Interviewer: The target is holo-[acyl-carrier-protein] synthase from Bacillus velezensis: MIFGIGIDIVELHRIENMLSRQARFPQRILTEAEYARFTLLSDKRKIEFLAGRFAAKEAFSKAYGTGIGKELSFQDIETGNDKAGKPVLACAKLDCATVHVSITHTKEYAAAQVVIERLSR

The starting design is a 63-residue minibinder: NMTKEELKEEMEFYYDLALLMNSEDAFNILKEYYDLVKELDSEEGIKKFKKMLEELKKVKFIR

This is the structural model for those sequences.
């Protein structure tokens, strides 16, 4: 049973701007594991990675129904990749559910879609 | 406890996040930011600033 769906689209230049103004922005958005990967990337790929994960976490927060705030922080949500390189997403506050994520980008945008499935009866 | 500098940095983060998210709720809380930042040399000003930060933590950031 689908519990929720969310989508988010963000302009890369807005993420680049945020990073230029807030040096700790990646650490506020990314978990420790995600940040470790981020630091190994080239400057261009850093913006794409950060924008994609920001969009994915925003999309998740919409599917979850709370947005980012008191009930759900960026740190509660962790992205990764499976063996085939496919994006995956987990949330520390979510039980008995499967999360599906897709992340894409163009030269100007990053976008993500999230579907939360709950176990049926 | 946060220092004065840490408080300013945290509030600047929330201001920039409110811009990124276009959050009306966050902007309404931040209306007094520029006035309060001038009062950070007083214990009362620091209390007001910390209260503003606590209200910002309650905002739902949804685009």
């Amino acid at each position: 049973m689908i519990f929720g769906i969310g989508i988010d689209i963000v302009e890369l230049h807005r993420i680049e701007n945020m990073l230029s103004r807030q040096a700790r922005f990646p650490q506020r958005i990314l978990t420790e594991a995600e940040y470790a990967r981020f630091t190994l990337l080239s400057d261009k790929r850093k913006i794409e990675f950060l924008a994609g994960r920001f969009a994915a976490k925003e999309a998740f927060s919409k599917a979850y129904g709370t947005g980012i705030g008191k009930e759900l922080s960026f740190q509660d949500i962790e992205t990764g990749n499976d063996k085939a390189g496919k994006p995956v997403l987990a949330c520390a506050k979510l039980d008995c559910a499967t999360v599906h994520v897709s992340i894409t980008h163009t030269k100007e945008y990053a976008a993500a879609q999230v579907v939360i499935e709950r176990l049926s009866r | 406890n946060m220092t004065k500098e840490e408080l300013k940095e945290e509030m600047e983060f929330y201001y920039d996040l409110a811009l990124l998210m276009n959050s009306e709720d966050a902007f309404n809380i931040l209306k007094e930011y520029y006035d309060l930042v001038k009062e950070l040399d007083s214990e009362e000003g620091i209390k007001k600033f910390k209260k503003m930060l606590e209200e910002l933590k309650k905002v739902k950031f949804i685009r």

All structures and effects on binding here are computed estimates, untested by experiment.

In the first trial, is changing binder leucine 20 to phenylalanine and leucine 53 to isoleucine deleterious to binding?

Designer: Yes, it is predicted to be slightly deleterious, so the starting design remains the template for further mutations. In helix 1, binder Leu20 lies against target Arg14, Phe25 and Phe54. The larger ring adds target Val10, Ile15 and Met18 but gives up Phe25, while binder Glu9 loses its salt bridge to target Arg24. The bulk may disturb its neighbors, though position 53, off the interface in helix 3, could also matter.

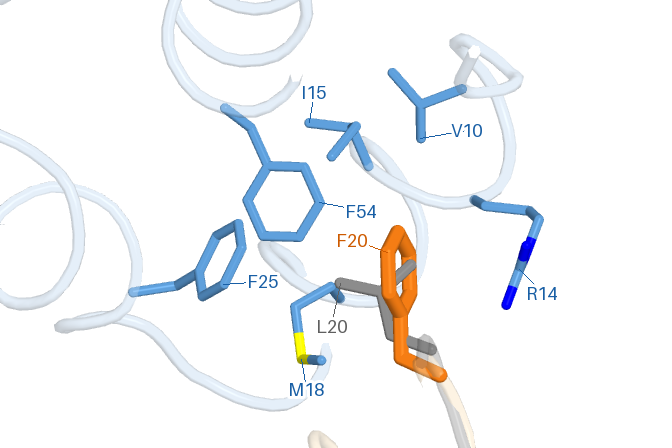
Leucine 20 to phenylalanine, with the old side chain gray, the new one orange, and target Val10, Arg14, Ile15, Met18, Phe25 and Phe54 blue. The close-ups each come from a single predicted structure, whose polar contacts are dashed; only those that persist from model to model count as bonds in the text.

Interviewer: Is changing glutamate 9 to arginine, aspartate 16 to tyrosine, lysine 60 to methionine and phenylalanine 61 to methionine likely to be harmful?

Designer: Yes, harm is predicted, and the template stays. Binder Glu9 and Asp16 normally pair with target Arg24 and Arg21, Phe61 rests on target Ile68, and Lys60 only grazes the surface. The mutant cannot be placed reliably. Removing acids that face arginines may be costly, but no single mutation can be blamed.

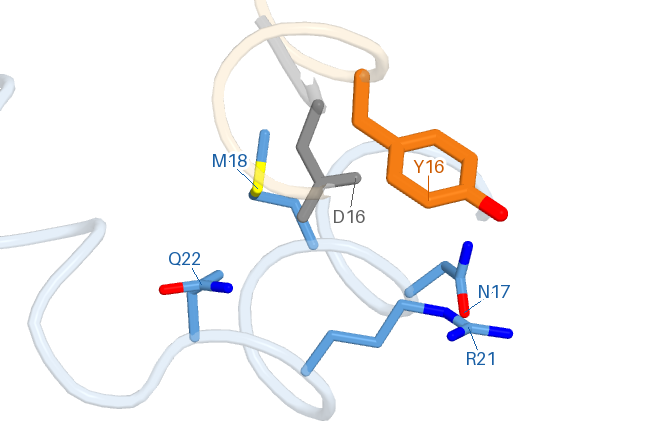
Aspartate 16 to tyrosine, with target Asn17, Met18, Arg21 and Gln22.

Interviewer: Does methionine 11 to isoleucine reduce the binder's affinity?

Designer: No, predicted affinity increases, and this becomes the template. Neither side chain at this helix 1 position keeps contact with the target, and binder Glu9 loses its bridge to target Arg24, so the contacts don't explain the gain.

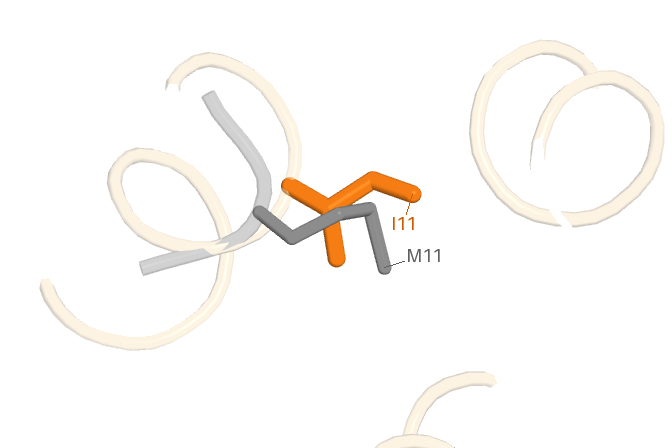
Methionine 11 to isoleucine, with no target residue near enough to draw.

Interviewer: Do phenylalanine 13 to asparagine and isoleucine 62 to glutamine loosen the binder's hold?

Designer: Yes, the modeled hold is greatly reduced, and both are dropped. Binder Phe13, in helix 1, sits against target Met18, Gln22 and Arg28. Binder Ile62, in the tail, meets target Lys62, Thr66 and Gly67. No dependable arrangement emerges for the mutant, perhaps because polar amides cannot replace that nonpolar packing.

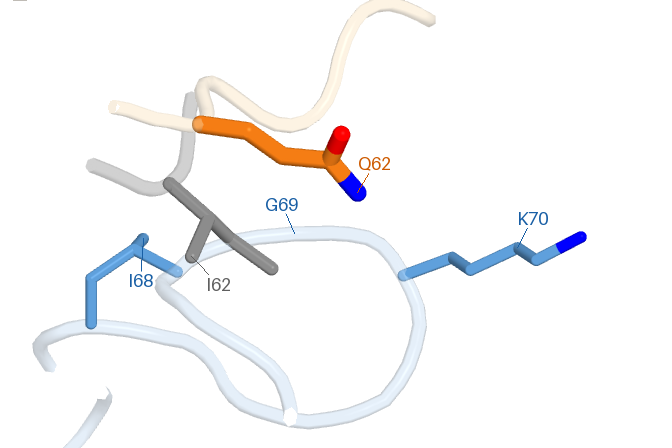
Isoleucine 62 to glutamine, with the old binder overlaid on the new pose beside target Ile68, Gly69 and Lys70.

Interviewer: Are aspartate 16 to valine and valine 59 to threonine deleterious?

Designer: Yes, the pair is predicted to be deleterious, so neither is kept. Binder Asp16, in helix 1, forms a salt bridge with target Arg21 and a hydrogen bond with Gln22. Valine touches target Met18, Gln22 and Phe25 but makes neither bond, a plausible cause. Binder position 59 skims target Ile68 and Gly69 either way, though nearby binder Phe61 loses its packing against that isoleucine.

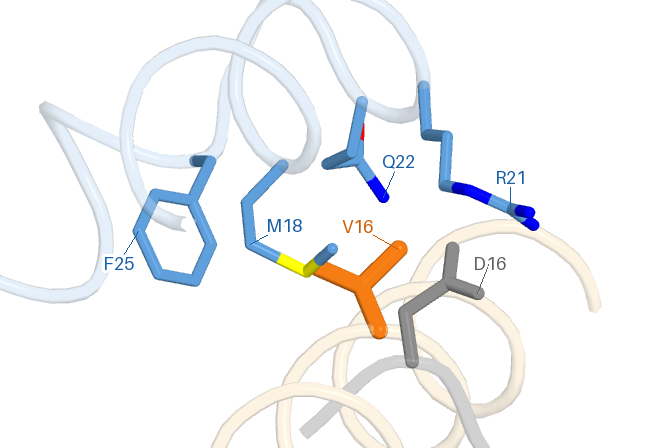
Aspartate 16 to valine, with target Met18, Arg21, Gln22 and Phe25.

Interviewer: Is isoleucine 29 to valine likely to be harmful?

Designer: No, it is expected to be neutral, and the template stands. This helix 2 position has no lasting target contact before or after, and seems to tolerate a slightly smaller branched side chain.

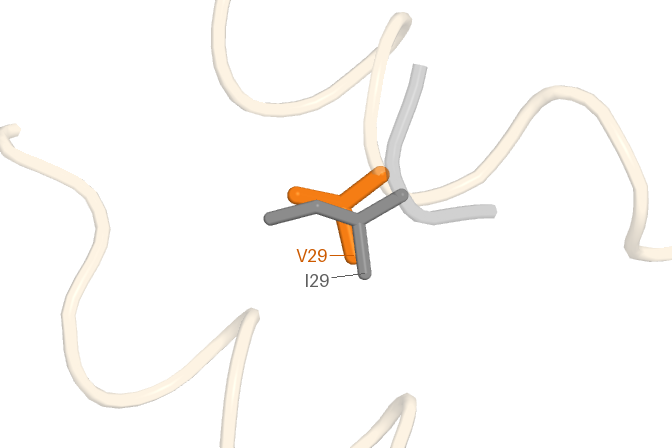
Isoleucine 29 to valine, with no target residue in drawing range.

Interviewer: Does phenylalanine 61 to tyrosine reduce affinity?

Designer: No, computed affinity seems steady, and phenylalanine stays. Either tail residue leans on target Ile68 and forms a backbone hydrogen bond with it, so the extra hydroxyl appears to add little.

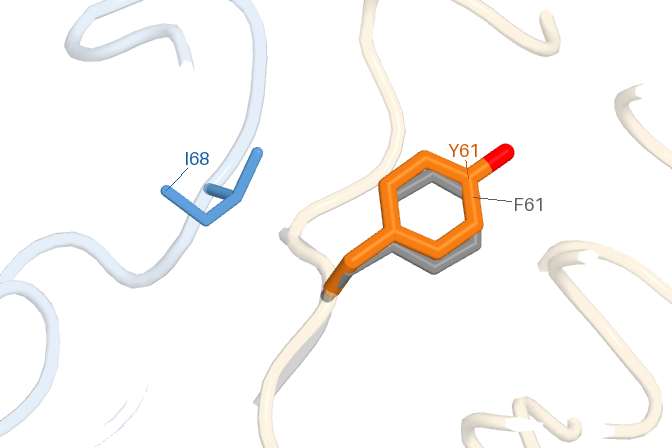
Phenylalanine 61 to tyrosine, with target Ile68.

Interviewer: Does methionine 21 to alanine weaken the hold?

Designer: No, the predicted hold is about the same, and the template is unchanged. Binder Met21, in the loop after helix 1, presses on target Phe54 and Glu58, which alanine hardly reaches. The binder shifts: its Phe61 leaves target Ile68, while its Phe13 and Leu17 gain target Phe25 and Met18, respectively. Those gains may offset the losses.

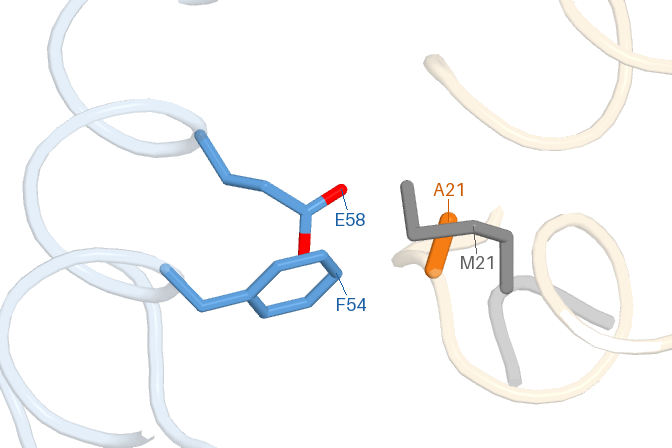
Methionine 21 to alanine, with target Phe54 and Glu58.

Interviewer: Are phenylalanine 13 to arginine and leucine 20 to tryptophan deleterious?

Designer: Yes, severely so in the prediction, and both are discarded. Binder Phe13 packs beside target Arg28, and Leu20 fits among target Arg14, Ile15, Phe25 and Phe54. The mutant's placement is too uncertain to read contacts from. Arginine might be repelled by the positive surface, and tryptophan might be too large.

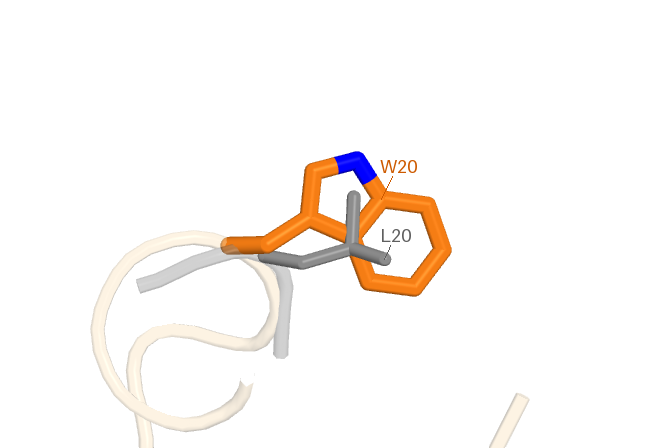
Leucine 20 to tryptophan, with the old binder overlaid on the new pose and no target residue near enough to draw.

Interviewer: Are glutamate 10 to tryptophan and lysine 58 to glutamate likely to be harmful?

Designer: No, they are predicted to be beneficial, and both enter the template. In helix 1, tryptophan packs against target Arg28, and binder Glu9 takes over Glu10's salt bridge to it. In helix 3, binder Lys58 has no regular partner, whereas glutamate pairs with target Lys70. That charge match may help, but this trial doesn't separate the mutations.

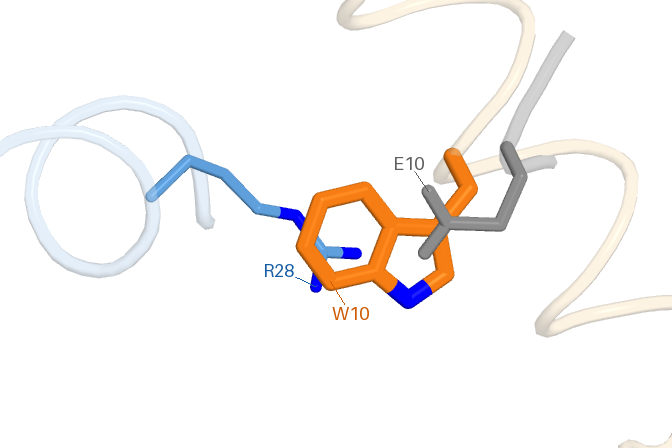
Glutamate 10 to tryptophan, with target Arg28.

Interviewer: Does changing tryptophan 10 to glutamate, methionine 21 to alanine, asparagine 22 to serine and aspartate 25 to serine reduce affinity?

Designer: No, modeled affinity increases, and all four are carried forward. Binder Glu10 regains its bridge to target Arg28, and Ala21 largely withdraws from target Phe54 and Glu58 as the binder shifts. Binder positions 22 and 25, in the loop and helix 2, previously lack stable contacts. Now both serines hydrogen-bond to target Glu58, and Ser25 also bonds to the backbone of target Ile68.

Small hydroxyl groups suit a carboxylate that aspartate would tend to repel. Alanine, neutral alone on the earlier template, may give them room, but the credit belongs to the set.

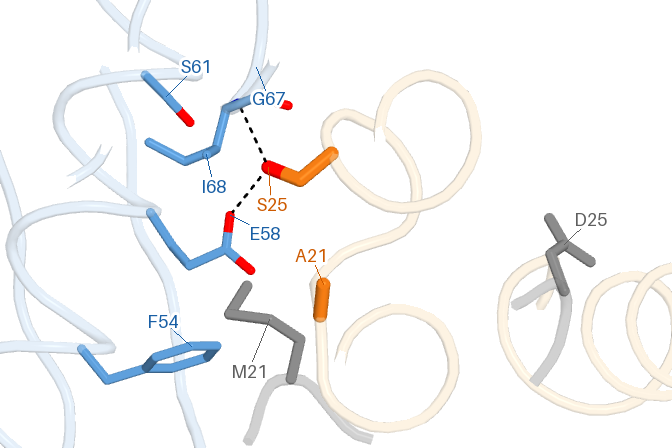
Aspartate 25 to serine and methionine 21 to alanine, with the old binder overlaid on the new pose beside target Phe54, Glu58, Ser61, Gly67 and Ile68.

Interviewer: Do phenylalanine 49 to methionine and glutamate 58 to lysine in the binder reduce its hold?

Designer: Yes, the predicted hold is much weaker, so the template stays. Binder Glu58 no longer has a consistent contact in the template, but lysine there puts a positive charge near target Lys70. The binder moves, and its Leu17 loses target Met18 and Phe54. Repulsion may contribute. Binder position 49, in helix 3, stays off the interface, but losing its ring could unsettle the fold.

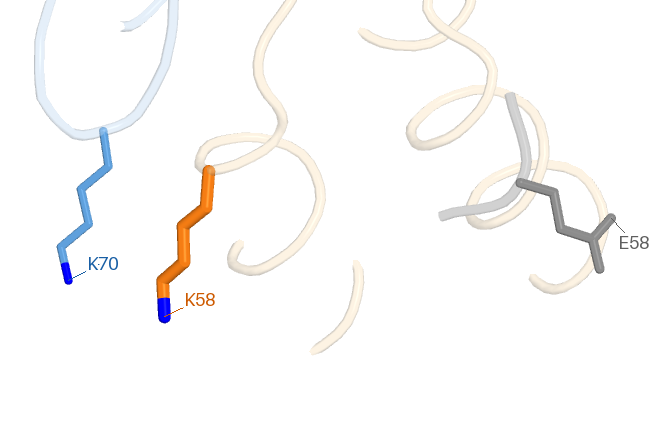
Binder glutamate 58 to lysine, with the old binder overlaid on the new pose beside target Lys70.

Interviewer: Are phenylalanine 13 to leucine and leucine 17 to tryptophan deleterious?

Designer: Yes, they are computed to be strongly deleterious, and neither is kept. Binder Leu13 retains target Gln22, Phe25 and Arg28 but loses Met18. One helical turn along, binder Leu17 touches target Met18, Phe54 and Phe74, while tryptophan keeps only Phe74 and adds Ile68. Poorer coverage of this hydrophobic patch is a likely reason.

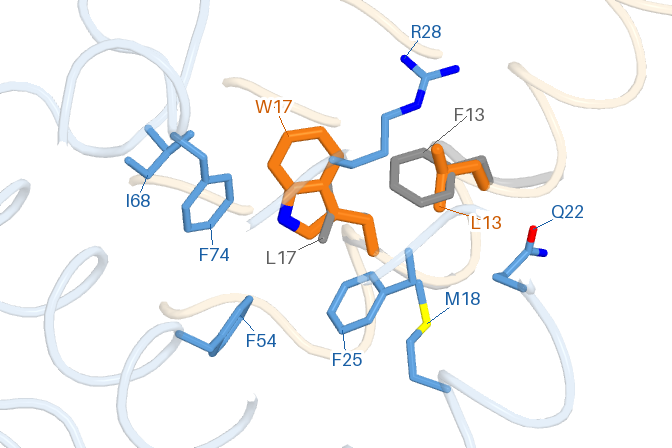
Phenylalanine 13 to leucine and leucine 17 to tryptophan, with target Met18, Gln22, Phe25, Arg28, Phe54, Ile68 and Phe74.

Interviewer: Is glutamate 32 to aspartate likely to be harmful?

Designer: No, it is predicted to be neutral and isn't adopted. Binder Glu32, in helix 2, only brushes target Lys70, while the shorter aspartate hydrogen-bonds to its backbone. Binder Asn28 meanwhile loses packing with target Ile68 and Gly69, possibly cancelling the gain.

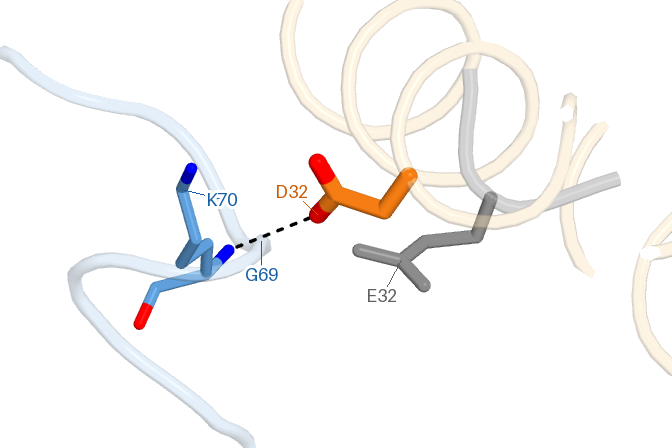
Glutamate 32 to aspartate, with target Gly69 and Lys70.

Interviewer: Does leucine 30 to methionine reduce affinity?

Designer: No, predicted affinity seems steady, and leucine stays. Neither side chain engages the target consistently from this helix 2 position, and both are hydrophobic, which may explain the tolerance.

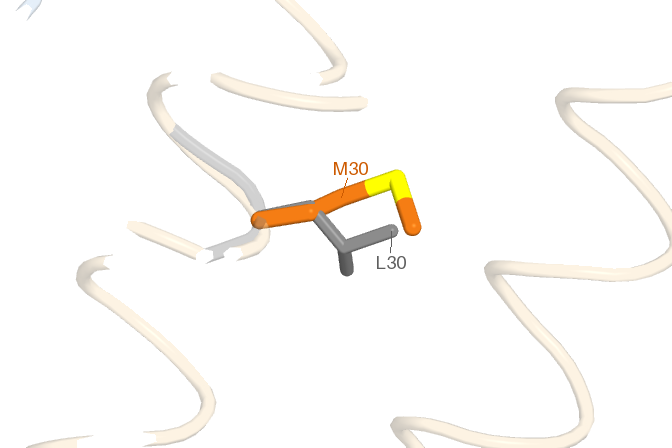
Leucine 30 to methionine, with no target residue close enough to show.

Interviewer: Which design is best overall?

Designer: The one combining methionine 11 to isoleucine, methionine 21 to alanine, asparagine 22 to serine, aspartate 25 to serine and lysine 58 to glutamate. It is predicted to be far better than the start, with moderate confidence in its interface.

Its sequence is: NMTKEELKEEIEFYYDLALLASSESAFNILKEYYDLVKELDSEEGIKKFKKMLEELKEVKFIR

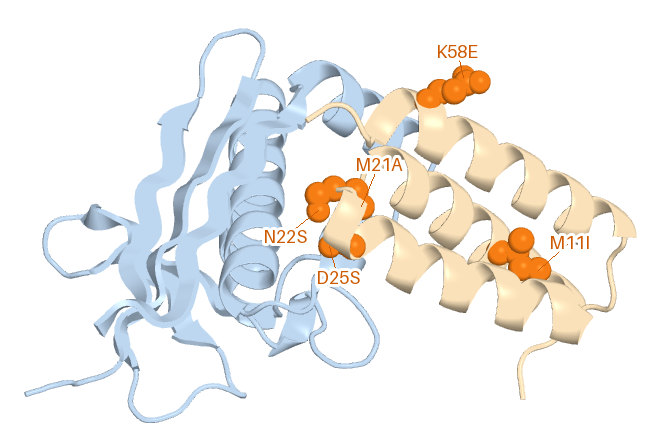
The final complex, with the target pale blue, the binder pale orange and side chains that differ from the start as orange spheres.

Interviewer: What does this target want from a binder?

Designer: The predictions favor a hydrophobic face on helix 1, with binder Phe13, Leu17 and Leu20 covering target Met18, Phe25, Phe54 and Phe74. Acids border it, with binder Glu10 and Asp16 pairing with target Arg28 and Arg21. They also favor the binder's small Ala21, Ser22 and Ser25 as a group, the serines bonding to target Glu58, while binder Asn28 bonds to the backbone of target Thr66 and Ile68. Binder Ile11 is preferred without any steady contact.

The predictions argue against replacing the binder's ring at 13, putting bulky aromatics at 17 or 20, removing the acid at 16, or placing a positive charge at 58 near target Lys70. Each of those cautions is inferred from mutations made in combination.